Designing an antibody against a bacterial acyl carrier protein

The surface this antibody covers on its target, a bacterial acyl carrier protein, brings together the N-terminal stretch, the C-terminal helix and a loop leading out of an internal helix. Hydrophobic side chains cluster there, with polar and acidic ones nearby.

Target sequence: MSEAAVSTLIPDIKEILAQHGRFPVENLSGADDLYNAGLTSLATVAVMLALEDKFNVEFPDTMIGRRTFRSMESIAEAITQLAA

Starting antibody Fv: VH: QVQLVESGGGVVRPGRSLRLSCAASGFTLSSFIMNWVRQAPGKGLEWVAYIFGTAGNTYYRDSVKGRFTISRDDSKNTLYLQMNSLRTEDTAVYYCARISFQLDPRTGLTAYMGVWGLGTTVTVSS VL: DIVMTQSPLSLSVTPGEPASISCRSSQSLVKSNGKTSLDWYLQKPGHSPQLLIYLVSNRFSGVPDRFSGSGSGTEYTLKISRVEAEDVGVYYCMQRRQPPYTFGQGTKLEIK

Predicted starting complex, target first:
């Protein structure tokens, strides 16, 4: 039985950012600001949709914004809250 | 092995304060969503609050909001419930409980509240 | 807040006979992606609650296959195909669709 802690989601989130974010992610840490690193508003939507598909979660409109998508850690925390 | 042990319950008068502790072993508290759930004598289960994330994001049931504070000390791997302005209706056994996650390729990220402590009893009486 | 209503609140069952417990929610628990966070717990006398079923129908580790869950929308059912003495206790449904998380009132199961 495989249990996922919040931090164990970071590699999957990083892969999605690499595939859909259209900016370099290789050297980012979990706390790094993704918009400062190059994430755009348009790419955020693509990343969100890929995350919803991967984790089978649904982001409410109130979560769609820079606060949620600021870092891989904030994304992981939102995903675990939505799956709870 | 994964274990939760509550302590700090007792008998107090209305208006007083009490702090409950929940010592966790076998896992890191900040990696999970941690909850307090209570049960008044002869009554059903009632969810109280949770805390999650590195910043300690919290949510409370309305009847305790402003009076109770859920927190954790990561260096002690211990969850707390600070209960202020206690009322007779807060009399209950208090459980801590962990929400765990499982990532499945077919169903995605699922969650369940599968680890519960033994409970600690709080009695608020005049 | 989502109100969870269980029925019956008490039942008495002859060993080996089936039992069925219903749980109704005040609003749909089903999200647009089909996920339904409805769980079932058993609290045996003198013990902490223990998880039986999560996400409507998934048995938790170590739970016998005589326990099953079903339902959708606002109506959910826990079934025990053959009640055993160890099944005595209070059964709770709980929604995790949104905080505050809420439980049903409980259903006390006794052996005749």
């Amino acid at each position: 039985m495989s249990e996922a802690a919040v931090s164990t989601l970071i590699p999957d989130i990083k892969e999605i950012l690499a595939q859909h974010g259209r900016f370099p992610v290789e050297n980012l840490s979990g706390a790094d600001d993704l918009y400062n690193a190059g994430l755009t508003s348009l790419a955020t939507v693509a990343v969100m949709l890929a995350l919803e598909d991967k984790f089978n979660v649904e982001f409410p409109d109130t979560m769609i914004g820079r606060r949620t998508f600021r870092s891989m850690e904030s994304i992981a925390e939102a995903i675990t809250q939505l799956a709870a | 092995q994964v274990q939760l042990v509550e302590s700090g319950g007792g008998v107090v008068r209305p208006g007083r304060s009490l702090r409950l502790s929940c010592a966790a072993s076998g896992f890191t508290l900040s990696s999970f969503i941690m909850n307090w759930v209570r049960q008044a004598p002869g009554k059903g289960l009632e969810w109280v609050a949770y805390i999650f994330g590195t910043a300690g994001n919290t949510y409370y049931r309305d009847s305790v909001k402003g009076r109770f504070t859920i927190s954790r000390d990561d260096s002690k791997n211990t969850l707390y419930l600070q209960m202020n302005s206690l009322r007779t209706e807060d009399t209950a056994v208090y459980y801590c409980a962990r929400i765990s996650f499982q990532l499945d390729p077919r169903t995605g990220l699922t969650a369940y509240m599968g680890v519960w402590g033994l409970g600690t009893t709080v009695t608020v009486s005049s | 807040d989502i109100v969870m209503t269980q029925s019956p609140l008490s039942l008495s069952v002859t060993p080996g006979e089936p039992a069925s417990i219903s749980c109704r929610s005040s609003q749909s628990l089903v999200k647009s992606n089909g996920k339904t966070s409805l769980d079932w717990y058993l609290q045996k006398p003198g013990h902490s609650p223990q998880l039986l079923i999560y996400l409507v129908s998934n048995r938790f580790s170590g739970v016998p296959d005589r326990f099953s869950g079903s339902g959708s929308g606002t109506e959910y059912t826990l079934k025990i195909s053959r009640v055993e003495a160890e099944d005595v206790g209070v059964y709770y449904c709980m929604q995790r669709r949104q905080p505050p998380y809420t439980f049903g009132q409980g259903t006390k199961l006794e052996i005749k």

Residues are numbered sequentially along each chain. Antibody residues are marked heavy or light, and all others belong to the target. The structures and binding effects, however believable, are computed and have not been measured. Each trial alters the template, meaning the best design so far.

What happens if heavy Phe101Gly and Leu109Arg are made together in CDR-H3? Heavy Phe101 rests against Ala4, Thr80 and Ala83, while heavy Leu109 nestles among Leu9, Phe55, Ile79, Thr80 and Ala83. The variant ranks far lower, and no reliable placement on the target emerges. Losing a ring and pushing a charge into a hydrophobic patch could both contribute.

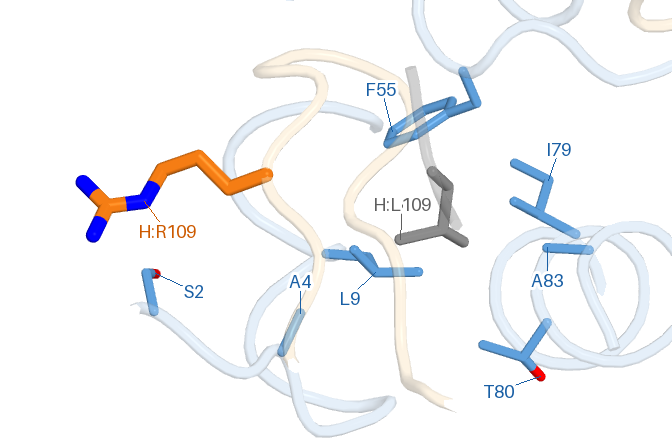
Heavy Leu109Arg is laid onto the template's pose near Leu9, Phe55 and Ile79, with the old side chain gray, the new one orange and target residues blue. These views use one predicted model apiece and draw its polar contacts as dashes; a bond that most other predictions lack is treated as absent in the text.

Does heavy Thr107Ser matter, at a residue that makes a backbone hydrogen bond to Asn56? The ranking is about the same, and the template stays. Serine keeps the bond, so threonine's extra methyl group appears dispensable.

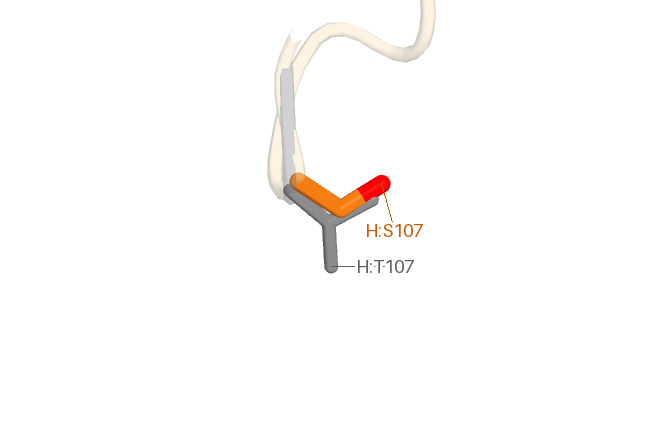
Heavy Thr107Ser is shown with no target residue near enough to draw.

What does light Ser61Phe do in CDR-L2, where the serine only grazes Met1? Predicted binding is essentially unchanged, so the substitution is left behind. The ring does lie against Met1, but contact with a potentially mobile chain end may be worth little.

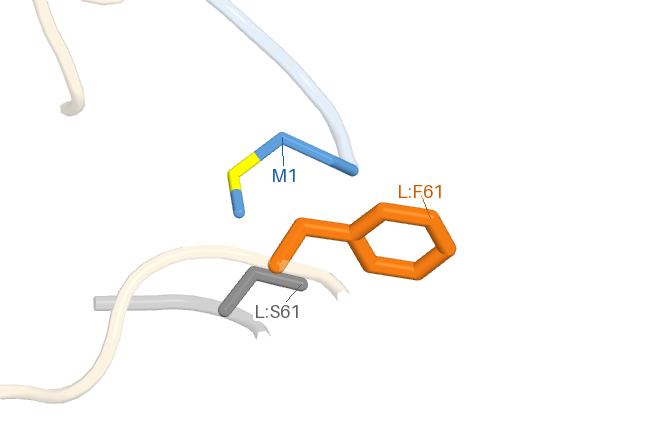
Light Ser61Phe is shown beside Met1.

What if heavy Thr107Ser is paired with heavy Thr110Ile? The first threonine bonds to Asn56, and the second has no lasting target contact. This pair is predicted to bind better and becomes the template. The Asn56 bond persists, and the isoleucine finds no steady partner. Since the serine alone was neutral, the isoleucine is the likely contributor, perhaps by shaping the loop, though the contacts do not explain the gain.

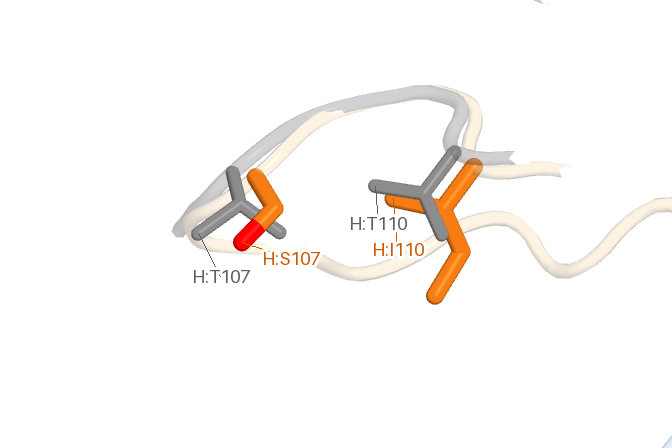
Heavy Thr107Ser and Thr110Ile are shown with no target residue in drawing range.

How do heavy Ala55Ile and Ala111Val fare? The former alanine, in CDR-H2, has no stable contact, while the latter, in CDR-H3, brushes Ala83 and Ala84. The design ranks far below the template and has no dependable bound structure. Branched side chains may crowd the interface or distort the loops, but neither can be blamed separately.

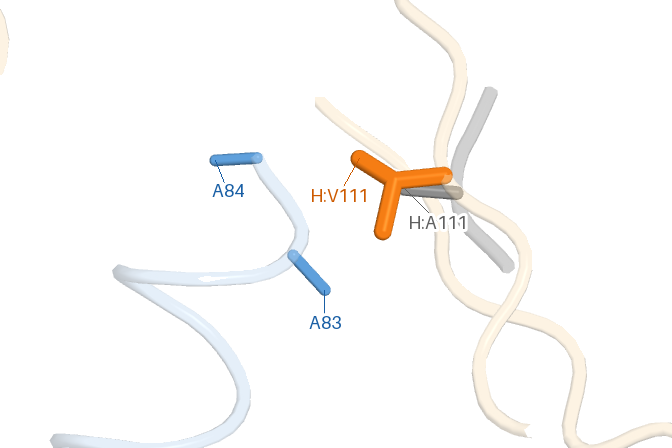
Heavy Ala111Val is shown with Ala83 and Ala84.

What follows from light Lys35Asn with light Gln98Pro? In this template the lysine lightly touches Phe55, Asn56 and Ala83, and the glutamine has no regular contact. The variant ranks about level and is not kept. The asparagine skims Asn56, the proline remains unengaged, and light Tyr101 gains a hydrogen bond to the Ala84 backbone. These small shifts may offset one another.

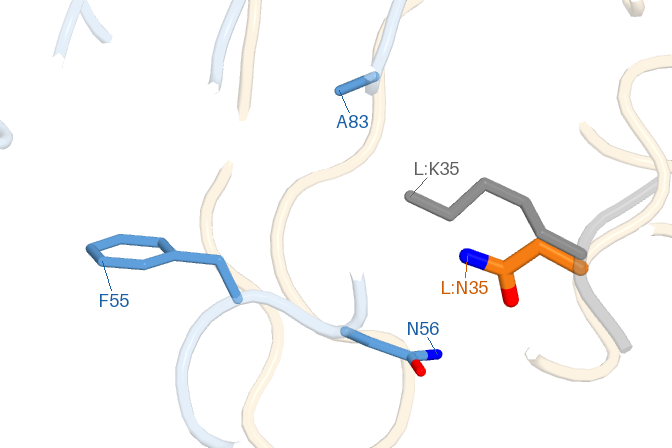
Light Lys35Asn is shown with Phe55, Asn56 and Ala83.

Where do heavy Ser100Phe and Leu109Ala leave the design? The serine hydrogen-bonds to Glu3, and the leucine occupies the patch around Phe55 and Ile79. The pair is predicted to bind far worse, with no trustworthy pose to inspect. Phenylalanine cannot replace the hydroxyl's bond, and alanine is probably too short to fill the patch.

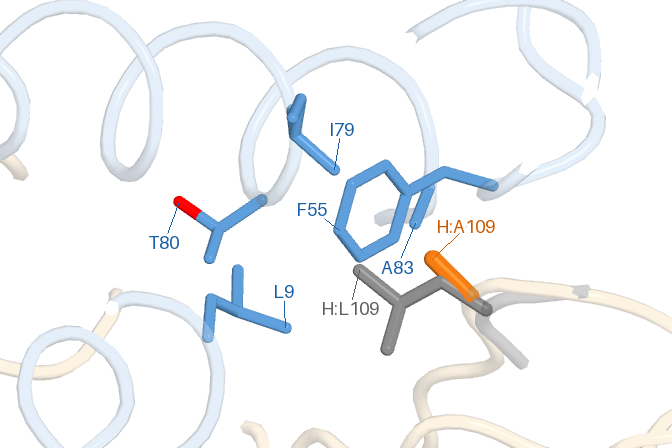
Heavy Leu109Ala is shown among Leu9, Phe55, Ile79, Thr80 and Ala83.

What about heavy Leu109Val, in that same patch, together with heavy Tyr112Phe, whose tyrosine leans on Glu3? This trial also ranks far lower. Valine retains the backbone bond with Phse-chain neighbour Phe55 and most of the packing, but no longer reaches Thr80. The phenylalanine touches Met1 and Glu3. A poorer fit by valine is plausible, although the missing tyrosine hydroxyl could also matter.

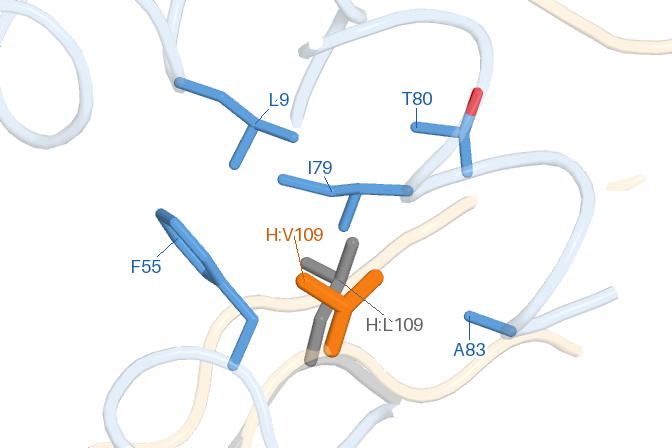
Heavy Leu109Val is shown with Leu9, Phe55, Ile79, Thr80 and Ala83.

How does heavy Ser100Phe behave alone, replacing the serine bonded to Glu3? It ranks lower than the template. The ring makes no sustained target contact, and although heavy Phe101 now meets Ala84, the lost Glu3 interaction probably counts for more. The drop was larger when heavy Leu109Ala came along, suggesting that shortening the leucine has its own cost.

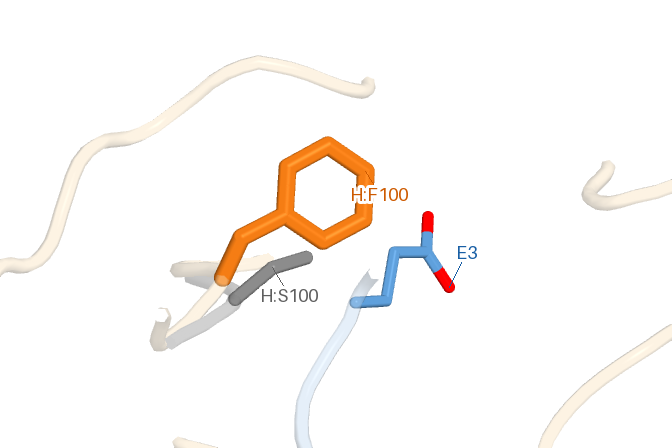
Heavy Ser100Phe is shown beside Glu3.

What comes of heavy Gly53Leu with heavy Leu109Asp? The glycine just reaches Glu77, while the leucine sits in the hydrophobic patch. Predicted binding is far worse, and the complex cannot be modelled with confidence. Burying a carboxylate is usually costly, and replacing glycine may also strain CDR-H2.

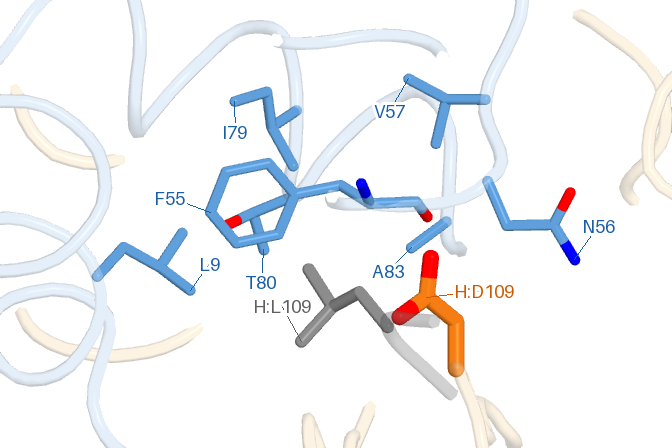
Heavy Leu109Asp is shown amid target residues including Leu9, Phe55 and Ile79.

How does CDR-H3 respond to heavy Gln102Thr and Gly114Ala? The glutamine lies against Met1, and the glycine has no persistent contact. The design ranks higher, and both substitutions enter the template. Threonine still meets Met1, alanine remains unengaged, and heavy Phe32 gains contact with Glu3. Both new residues restrict backbone freedom and might steady the loop, but their shares cannot be separated.

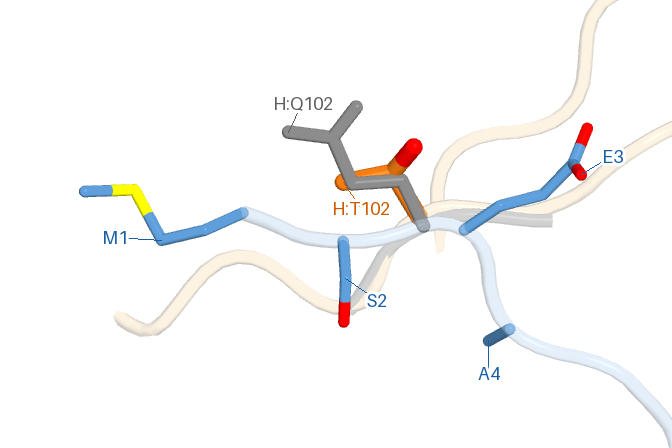
Heavy Gln102Thr is shown with Met1, Ser2, Glu3 and Ala4.

What is the effect of heavy Gly108Glu, where the glycine passes close to Lys54, Phe55 and Asn56? It is predicted to bind far worse, leaving no credible bound arrangement. Despite the nearby positive charge of Lys54, this spot may lack room for a side chain or need a backbone shape that favors glycine.

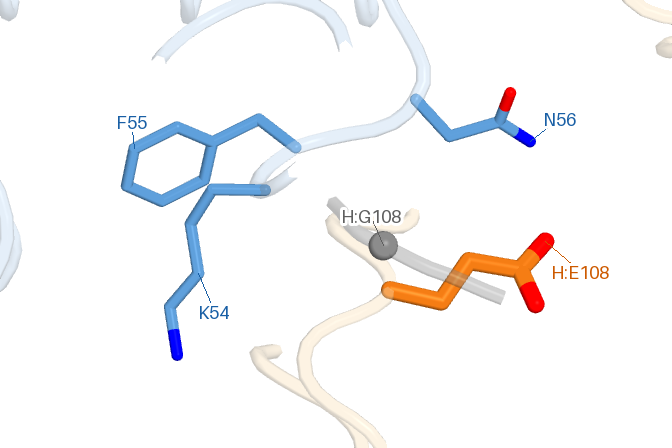
Heavy Gly108Glu is shown with Lys54, Phe55 and Asn56.

And what of heavy Ser31Glu in CDR-H1, where the serine shares a backbone hydrogen bond with Val6? This variant ranks far higher and becomes the template. Glutamate keeps that bond, settles against Ala5 and Ser7, and hydrogen-bonds to the Ser7 side chain and the backbones of Val6 and Ser7. These residues begin a helix, where free backbone NH groups suit a carboxylate, so the glutamate probably caps it. Elsewhere, heavy Leu103 gains a backbone bond with Ser2 and heavy Asp104 meets Met1, while heavy Phe32 leaves Glu3 and heavy Phe101 leaves Ala83.

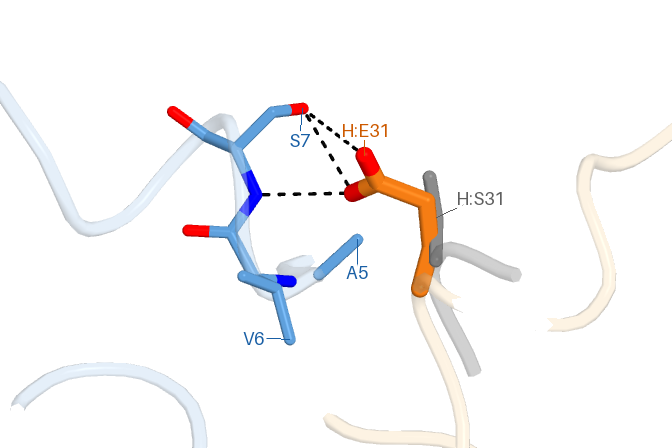
Heavy Ser31Glu is shown with Ala5, Val6 and Ser7.

What happens when heavy Glu31Ser accompanies heavy Thr102Arg? The glutamate holds the start of the helix, and the threonine now rests on Ser2. The result ranks far lower. Serine makes only glancing contact with Ala5 and Val6, arginine stays against Ser2, and the recently gained contacts of heavy Leu103 and heavy Asp104 disappear. Undoing the proposed cap could account for this, leaving arginine's own effect unknown.

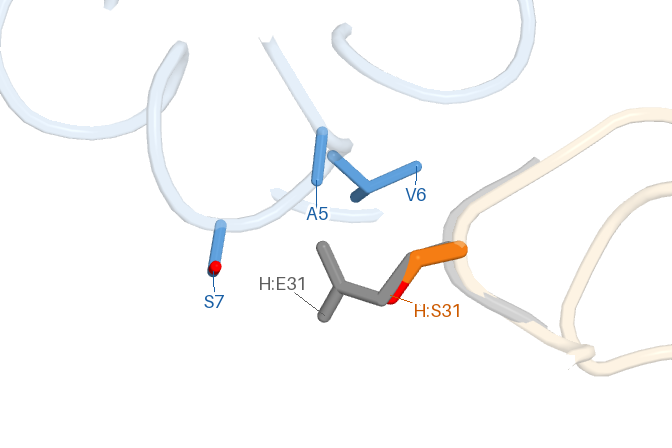
Heavy Glu31Ser is shown with Ala5, Val6 and Ser7.

Does heavy Phe32Tyr change things, adding a hydroxyl to a ring that lies on Ala5? Predicted binding holds about steady, and the template is retained. Tyrosine keeps the packing and adds a hydrogen bond to Glu3, which may only repay the cost of displacing water.

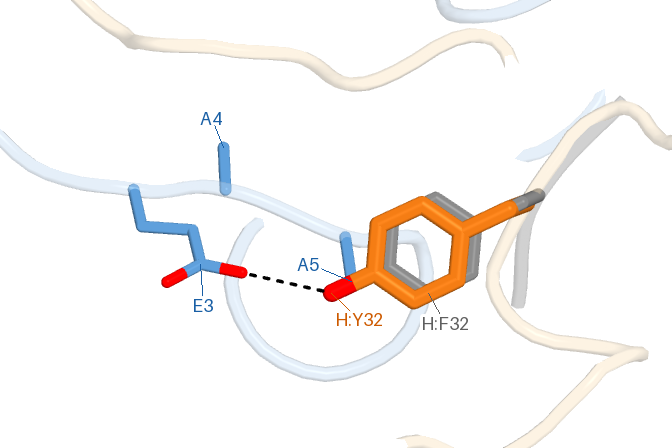
Heavy Phe32Tyr is shown with Glu3, Ala4 and Ala5.

How do heavy Tyr50Gln and Phe52Leu affect CDR-H2, where the tyrosine hydrogen-bonds to Gln81 and the phenylalanine presses against it? The pair ranks about even and is not adopted. Leucine still touches Gln81, while the new glutamine has no steady contact. Heavy Tyr59 picks up a bond to Gln81, and heavy Thr54 loses its bonds to Glu77. This edge seems to accept alternative arrangements.

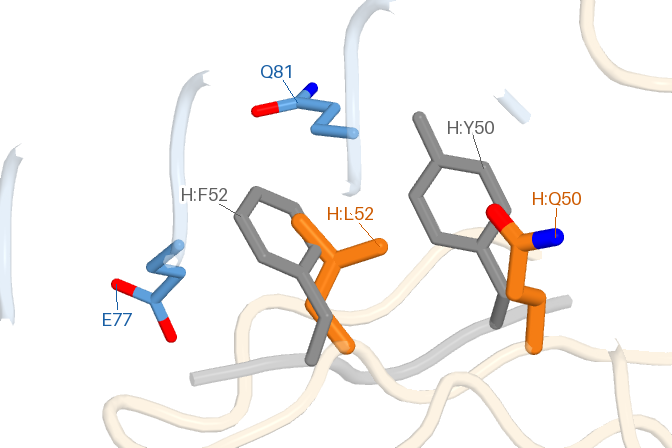
Heavy Phe52Leu and Tyr50Gln are shown with Glu77 and Gln81.

The best design overall carries heavy Ser31Glu, Gln102Thr, Thr107Ser, Thr110Ile and Gly114Ala, with the light chain unchanged. It is predicted to bind far better than the start, and its interface is modelled with confidence.

Final sequence: VH: QVQLVESGGGVVRPGRSLRLSCAASGFTLSEFIMNWVRQAPGKGLEWVAYIFGTAGNTYYRDSVKGRFTISRDDSKNTLYLQMNSLRTEDTAVYYCARISFTLDPRSGLIAYMAVWGLGTTVTVSS VL: DIVMTQSPLSLSVTPGEPASISCRSSQSLVKSNGKTSLDWYLQKPGHSPQLLIYLVSNRFSGVPDRFSGSGSGTEYTLKISRVEAEDVGVYYCMQRRQPPYTFGQGTKLEIK

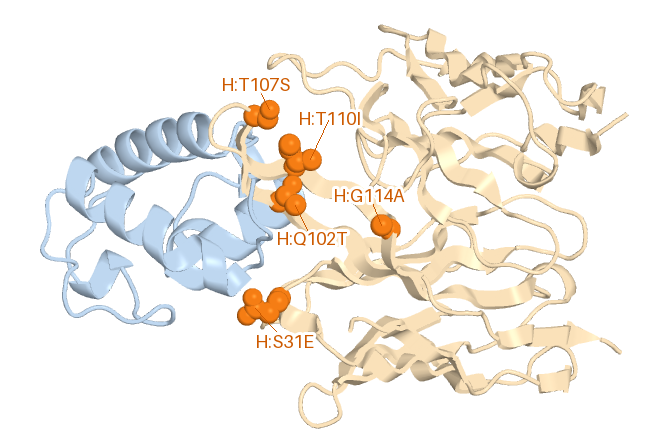
The whole final complex is shown with the target pale blue, the antibody pale orange and the altered side chains as orange spheres.

For this target, the predictions favor a glutamate at heavy position 31 to meet the helix beginning at Val6 and Ser7. They also favor leucine at heavy 109 in the patch around Phe55 and Ile79. Every design with a shorter or charged residue there ranks far lower, although each carries a second substitution. A small hydrogen-bonding side chain suits heavy 100 beside Glu3, and glycine suits heavy 108. Isoleucine at heavy 110 and the pairing of heavy Thr102 with heavy Ala114 seem to help indirectly.

In the modelled complex, heavy Phe101 lies on Ala4 and Thr80, heavy Arg98 forms a salt bridge with Glu3, and polar CDR-L1 residues engage Asn56 and Glu58. The predictions argue against a bulky ring at heavy 100 or glutamate at heavy 108, and suggest caution about enlarging heavy Ala55 and heavy Ala111 together. They allow more freedom around Gln81, and give little reward for simply adding a contact to Met1 or Glu3.